Replacements in a nanobody modelled against a helix-hairpin-helix protein

The target was the helix-hairpin-helix DNA-binding motif class 1 domain-containing protein from an unclassified member of candidate division Zixibacteria, or possibly one domain of it.

Target sequence: MSNSQNENRSQDPEFRTSSIHQNPRKKKIDLNSASASELQLLPQIGPALSQRIIDYRKTKGKFQKIEDLMKVSGIGPKTFEKIKDLIIVK

Starting nanobody and first template, numbered sequentially along the chain: EVQLAESGGGLVEPGGSLRLSCAASGRTDNIKNMGWGRQAPGKQRELVATIFNDGDTWYVDSVKGRFTISRDNAKNTVYLQMNSLKPEDTAVYYCNAIRILSSEDIEASWGQGTQVTVSS

Computed backbone of the complex, before any changes:
Amino acid sequence: MSNSQNENRSQDPEFRTSSIHQNPRKKKIDLNSASASELQLLPQIGPALSQRIIDYRKTKGKFQKIEDLMKVSGIGPKTFEKIKDLIIVK
Amino acid sequence: EVQLAESGGGLVEPGGSLRLSCAASGRTDNIKNMGWGRQAPGKQRELVATIFNDGDTWYVDSVKGRFTISRDNAKNTVYLQMNSLKPEDTAVYYCNAIRILSSEDIEASWGQGTQVTVSS
């Protein structure tokens, strides 16, 4: 009953919103595999910084430790301190 | 899990103001930060404001100077004061909370959302 959101998809943007429960994310965000949208779950990481993180791992290689995040332009120690508990490197 | 209940959305004219509220209940231990995201039609959800346990705040550039996030002393309710609203701010606004569970686990939760429409 409450999980039947799959029957009425939005056909008119404003009239077909479904009130669905969003499953909470249960795992820290892996810097080496996270998508741009997953990275943007991190406070202070907007679209520009999330793309810089992705570009960094594509061009400089995988992050080896979470502190390597500070090598990404625009991510300094204060930002890192706010998010370090939310991220991992696998 | 933490439960998040947003309120305060509505229809407002350009240049107007709205104040969103988000009450957290359920498992509220170990909350690291709370904040707000928004999703406009056809776009991905973006974080717009965050408030941390120490009171520090963060805003996405597009809302700086216009939006203010604040927290009740009880730390279970956050507010988003939205001033100088523009049509571009039209979106469903979602409350968000992040709890630290363990060395590998977090809980990043979102509310059901409240619609903000800026239109003449």
């Amino acid at each position: 009953m409450s999980n039947s959101q799959n029957e009425n998809r939005s056909q008119d943007p404003e009239f077909r919103t479904s009130s669905i429960h969003q499953n909470p994310r249960k795992k820290k965000i892996d810097l080496n595999s996270a998508s741009a949208s997953e990275l943007q779950l991190l406070p202070q990481i907007g679209p520009a910084l999330s793309q810089r993180i992705i570009d960094y791992r594509k061009t400089k290689g995988k992050f080896q430790k979470i502190e390597d995040l500070m090598k990404v332009s625009g991510i300094g120690p204060k930002t890192f301190e706010k998010i370090k508990d939310l991220i991992i490197v696998k | 899990e933490v439960q998040l209940a947003e309120s305060g959305g509505g229809l407002v004219e350009p240049g107007g103001s709205l104040r969103l509220s988000c009450a957290a209940s359920g498992r509220t231990d170990n909350i690291k930060n709370m904040g707000w995201g928004r999703q406009a039609p056809g776009k991905q959800r973006e974080l717009v404001a965050t408030i941390f346990n120490d009171g520090d705040t963060w805003y996405v550039d597009s809302v700086k100077g216009r939006f203010t996030i604040s927290r009740d002393n009880a730390k279970n309710t956050v507010y988003l004061q939205m001033n100088s609203l523009k049509p571009e701010d039209t979106a469903v606004y979602y409350c968000n909370a992040i709890r630290i569970l363990s060395s590998e686990d977090i809980e990043a939760s979102w509310g059901q959302g409240t619609q903000v429409t800026v239109s003449s």

All structures and binding effects described here were computed, and none was measured.

Glu107→Trp, in CDR3, was predicted to impair binding. The glutamate had rested against target Pro24, whereas the mutant could not be placed on the target with confidence. A bulky indole may have been a poor substitute for an acid beside the basic target stretch from Arg25 to Lys28.

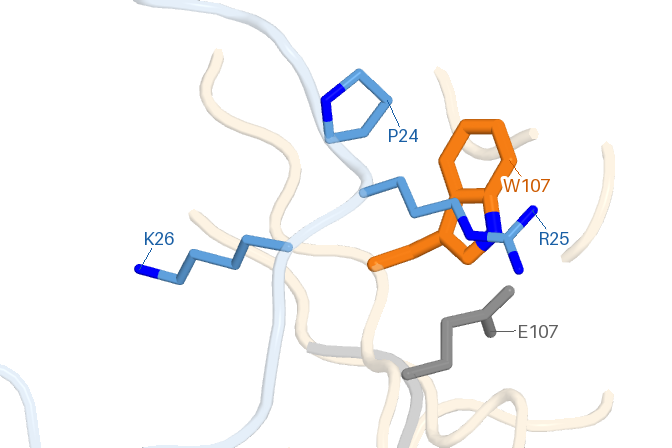
Glu107→Trp near target Pro24, Arg25 and Lys26, with the old side chain gray, the new one orange and target residues blue. Dashes in these pictures mark polar contacts in a single prediction; the text goes by what most predictions agree on, which may be fewer bonds.

Predicted binding was reduced by Phe52→Gln in CDR2. The phenyl ring had packed against target Pro43, Gln44 and Lys82, and the glutamine mutant had no reliable binding mode. A flexible amide probably could not replace the broad nonpolar face that had spanned those residues.

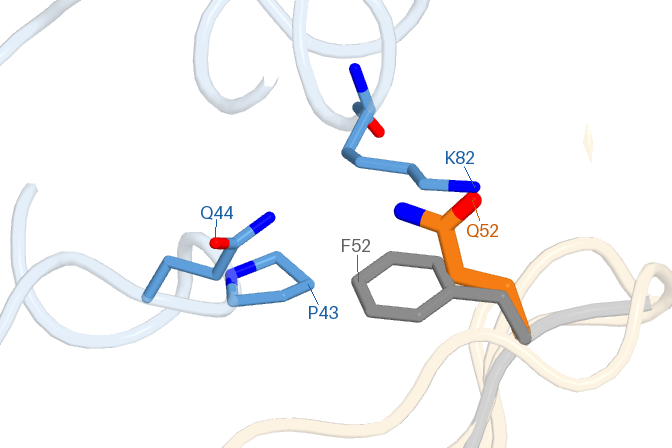
Phe52→Gln with target Pro43, Gln44 and Lys82, the mutant superimposed on the template's pose.

Thr50→Leu, also in CDR2, came out far behind in the prediction. Threonine had lain against target Pro43, and with leucine the arrangement of the complex became uncertain. Although leucine normally packs well on proline, the site may have lacked room for it.

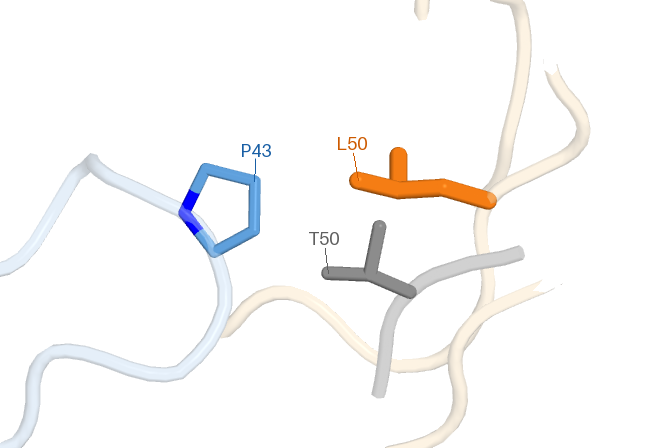
Thr50→Leu beside target Pro43.

Thr50→Phe was computed to be strongly unfavorable. Again the threonine's contact with target Pro43 gave way to an ill-defined complex. The failure of both an aliphatic and an aromatic side chain suggested that added hydrophobic surface could not compensate for added size.

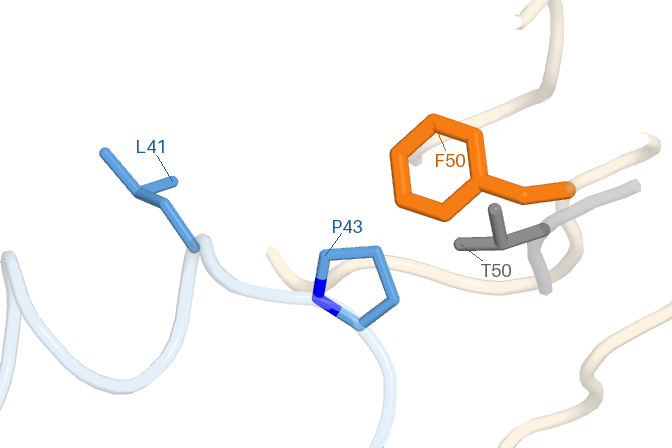
Thr50→Phe with target Leu41 and Pro43.

Thr50→Glu + Ser102→Tyr was predicted to diminish binding sharply. In the template, Thr50 had met target Pro43 and CDR3 Ser102 had only grazed target Lys28; the mutant yielded no trustworthy pose. A longer, charged side chain against proline was a plausible cause, but the two replacements could not be judged separately.

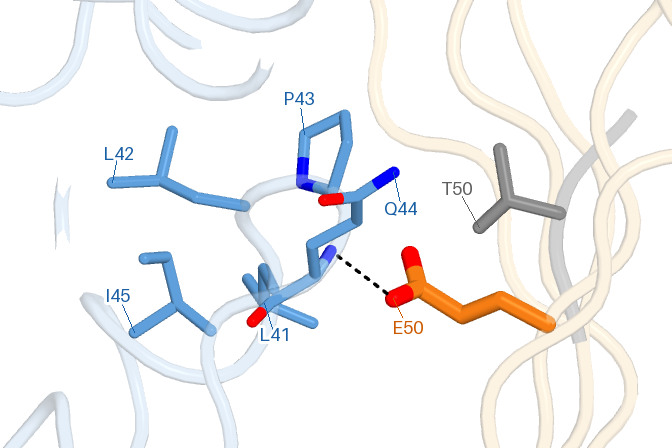
Thr50→Glu beside the target segment from Leu41 to Ile45.

With Ala108→Ser in CDR3, predicted binding was essentially unchanged. Alanine had hardly reached target Pro24. Serine formed a main-chain hydrogen bond with that residue and leaned on target Lys26, while framework Leu47 picked up contact with target Pro43. These additions brought no net advantage, and the starting design remained the template.

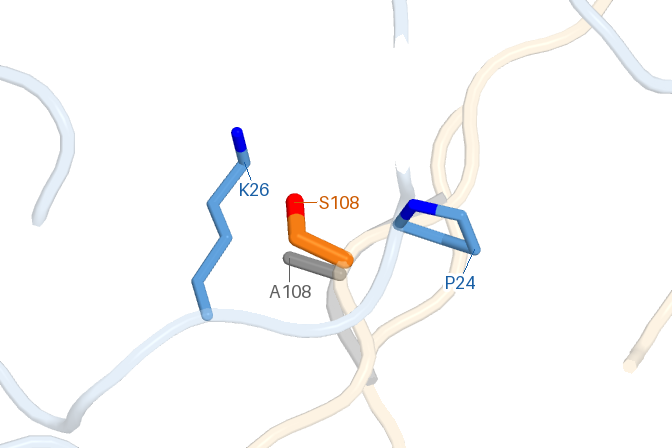
Ala108→Ser with target Pro24 and Lys26, the old binder superimposed on the new pose.

Ser103→Lys + Ala108→Leu, both in CDR3, came out ahead in the prediction. Lysine kept the backbone hydrogen bond that serine had made to target Lys28. Leucine, in place of alanine's marginal contact with target Pro24, packed against target Leu41, and binder Glu104 gained contact with target Ile88. The pairing of two leucines was an attractive explanation, since it would shield nonpolar surface from water, but neither replacement was tested alone. This mutant became the template.

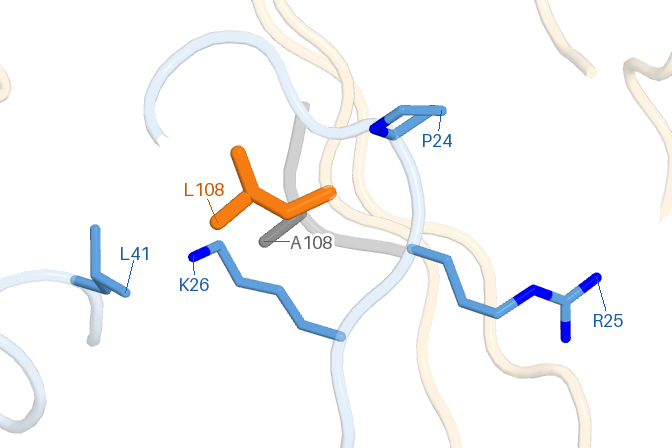
Ala108→Leu with target Pro24, Arg25, Lys26 and Leu41.

Thr50→Phe, now on the updated template, was predicted to impair binding severely. Here the threonine had only brushed target Pro43. Phenylalanine packed against it, but the nanobody shifted on the target, suggesting that the ring could be accommodated only by disturbing the wider fit.

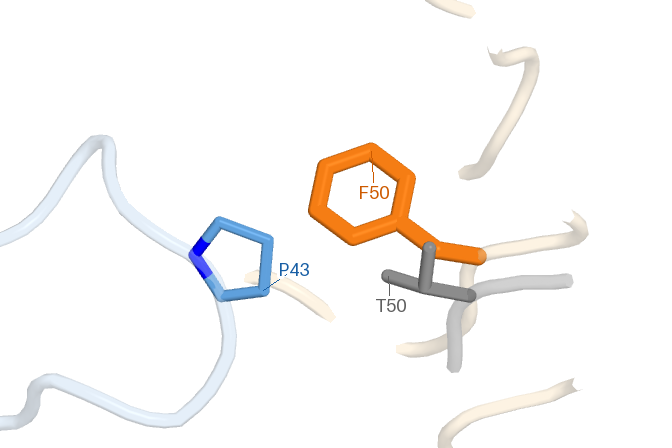
Thr50→Phe on the updated template, beside target Pro43.

Asn53→Asp in CDR2 was computed to be favorable. Neither residue held a persistent contact with the target, so the contacts did not explain the gain. Extra negative charge might have suited the lysine-rich target at a distance, or influenced the loop's shape. Asp53 was carried forward in the template.

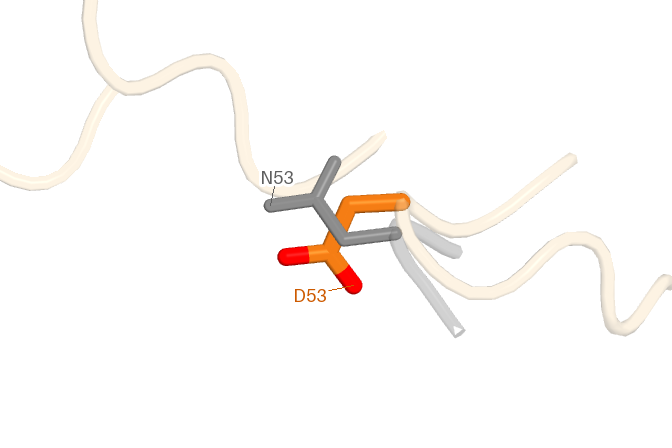
Asn53→Asp, with no target residue near enough to be drawn.

Predicted binding was greatly reduced by Lys32→Tyr in CDR1. Lysine had formed a salt bridge with target Asp85. Tyrosine instead hydrogen-bonded to the backbone of target Lys82 and lay against target Leu86. The nanobody moved, and CDR3 lost the packing of Glu104 on target Ile88, the packing of Ile106 on target Lys27 and the salt bridge from Glu107 to target Lys26. The original charge pair seemed to have helped position the whole binder.

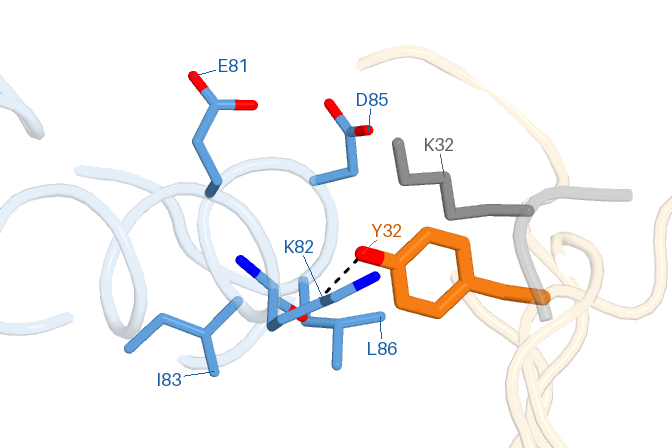
Lys32→Tyr with target Glu81, Lys82, Ile83, Asp85 and Leu86.

Asn33→Leu, at the next CDR1 position, was predicted to boost binding. Asparagine had made only glancing contact with target Pro43 and Leu86, whereas leucine packed on Pro43. A hydrocarbon side chain probably suited the proline ring better than a polar amide had. The gain came despite binder Gln112 losing contact with target Ile20, and Leu33 joined the template.

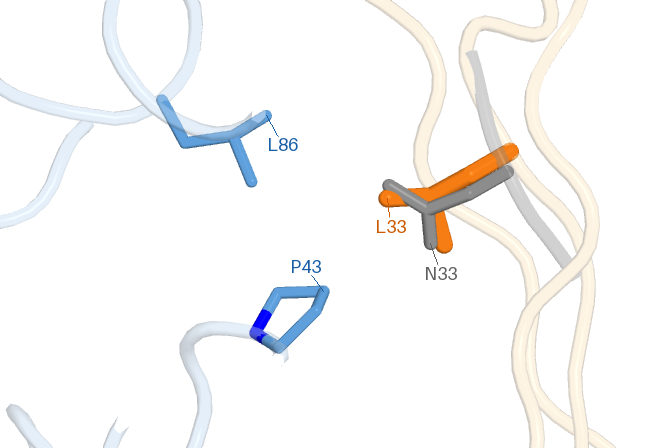
Asn33→Leu with target Pro43 and Leu86.

Asp54→Glu in CDR2 came out about level in the prediction and was not retained. Aspartate had formed a salt bridge with target Lys82, while the longer glutamate found no lasting partner. That bridge appeared dispensable, perhaps because binder Asp56 could pair with the same lysine.

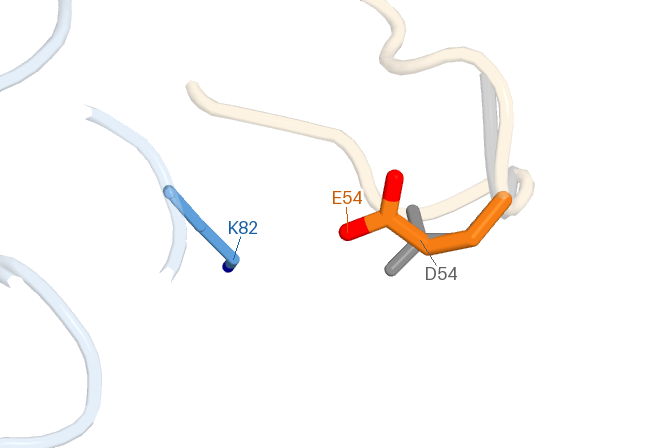
Asp54→Glu with target Lys82, the old binder superimposed on the new pose.

Leu108→Asp was computed to be highly unfavorable. In this template, leucine had packed on target Leu41 and shared a main-chain hydrogen bond with target Arg25. Aspartate bonded to the backbone of target Pro24 instead and turned to target Lys26, making both packing contact and a salt bridge. The pose changed, and binder Ile106 came away from target Lys27. The new charge pair apparently could not repay the loss of the nonpolar contact and the original alignment.

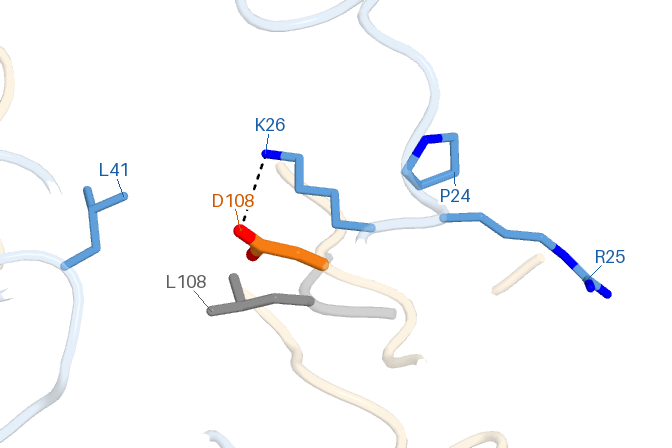
Leu108→Asp with target Pro24, Arg25, Lys26 and Leu41.

Leu108→Arg came out far behind in the prediction. Arginine still packed on target Leu41 and added a hydrogen bond to its backbone, but the main-chain bond with target Arg25 disappeared. Binder Trp58 and Leu101 gained contacts with target Pro43 and Arg25, respectively, while Ile106 again left target Lys27. Merely touching Leu41 was therefore insufficient; a long cation may have been ill suited to a nonpolar spot flanked by basic residues.

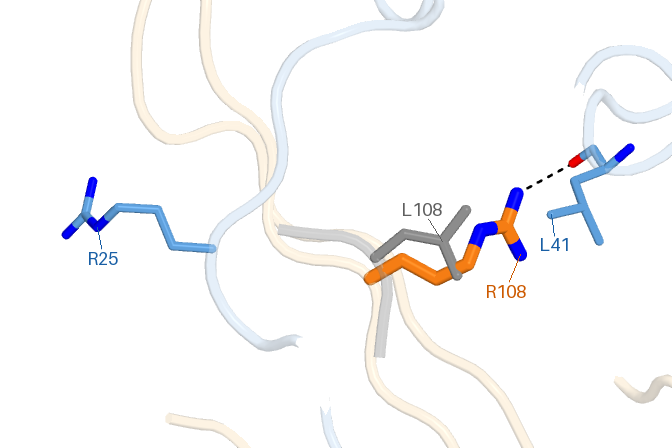
Leu108→Arg with target Arg25 and Leu41.

Lys103→Thr + Leu108→Gln was predicted to diminish binding by a wide margin. Threonine lost the lysine's backbone hydrogen bond to target Lys28 and only skimmed that residue and target Ile88. Glutamine stayed against target Leu41, but its main-chain partner changed from target Arg25 to Pro24, and binder Ile106 lost its packing on target Lys27. CDR3 seemed less well seated, although either replacement could have been responsible.

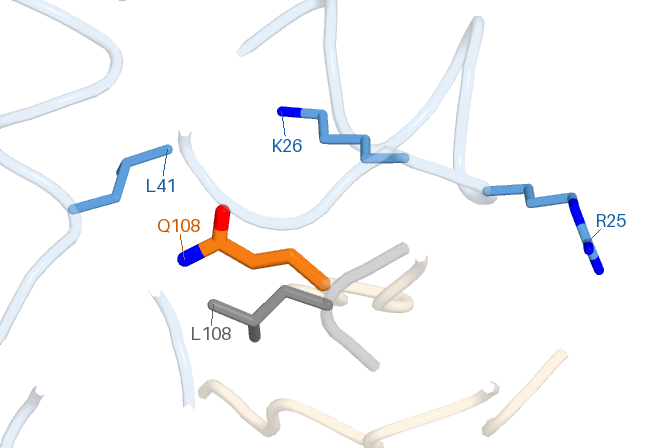
Leu108→Gln with target Arg25, Lys26 and Leu41.

With Glu107→Gln, predicted binding was reduced. By this stage the glutamate had a salt bridge with target Lys26, which glutamine exchanged for a hydrogen bond to the backbone of target Asn23. Since the two side chains are similar in size, the result pointed to the value of the negative charge, consistent with the earlier tryptophan mutant.

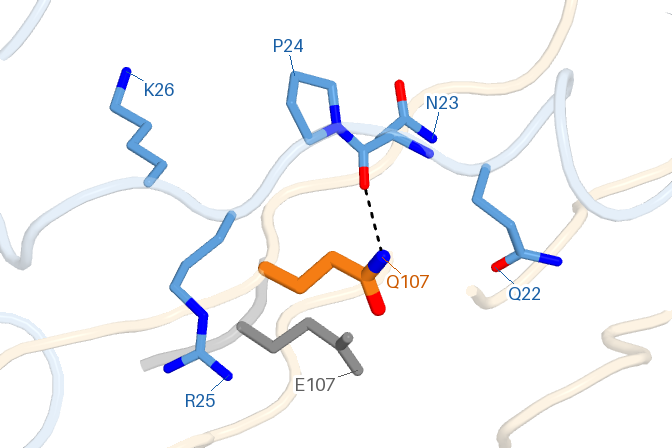
Glu107→Gln beside the target segment from Gln22 to Lys26.

Ile100→Pro in CDR3 was predicted to impair binding substantially. Isoleucine had packed against target Asp85, and proline made no sustained target contact. Binder Ile106 and Leu108 also lost their packing on target Lys27 and Leu41, respectively. Proline restricts the backbone and lacks an amide hydrogen, so it may have distorted the loop well beyond its own position.

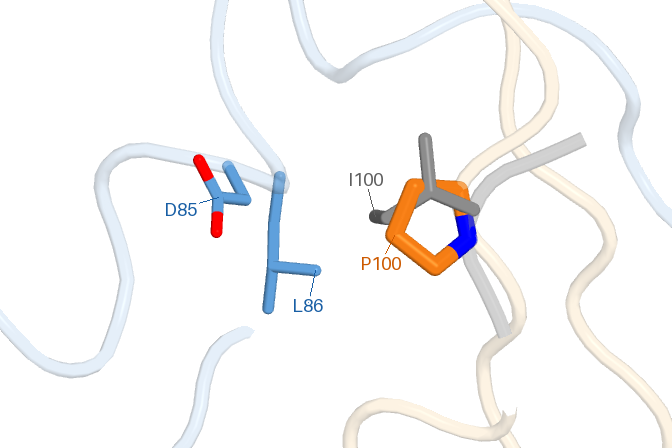
Ile100→Pro with target Asp85 and Leu86.

The best design was the last template, which carried Asn33→Leu + Asn53→Asp + Ser103→Lys + Ala108→Leu. It came out far ahead of the starting nanobody in the prediction, and its interface was modelled with confidence.

Final sequence: EVQLAESGGGLVEPGGSLRLSCAASGRTDNIKLMGWGRQAPGKQRELVATIFDDGDTWYVDSVKGRFTISRDNAKNTVYLQMNSLKPEDTAVYYCNAIRILSKEDIELSWGQGTQVTVSS

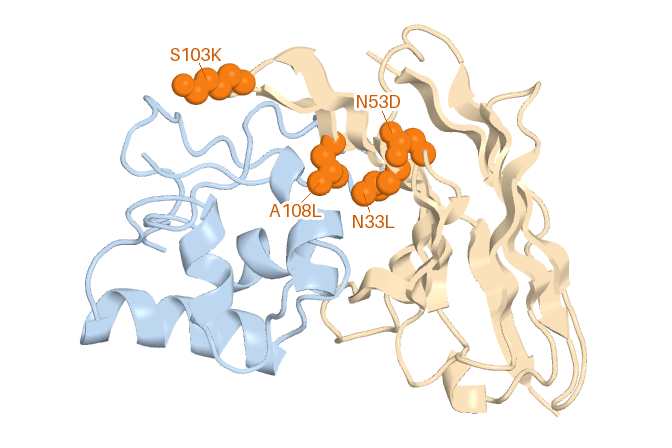
The final complex, with the target pale blue, the binder pale orange and the side chains that differ from the start shown as orange spheres.

Taken together, the predictions favored a CDR3 laid along the target's Arg25 to Lys28 stretch, held by backbone hydrogen bonds from binder positions 103, 104, 106 and 108, with Ile106 packed against target Lys27 and Lys28. Complementary charges accompanied this arrangement: binder Asp105 and Glu107 paired with target Lys27 and Lys26, binder Lys32 with target Asp85, and binder Asp54 and Asp56 with target Lys82. An acid at 107 and lysine at 32 were preferred to the alternatives tried, whereas the bridge from 54 could be spared. Aspartate was favored at 53 without direct contact.

Against target Leu41 and Pro43, the predictions favored nonpolar side chains of suitable size: leucine at binder positions 108 and 33 and phenylalanine at 52, with the small threonine left at 50. They argued against larger residues at 50, charged residues at 108, proline in place of Ile100, and new contacts gained at the cost of unseating CDR3.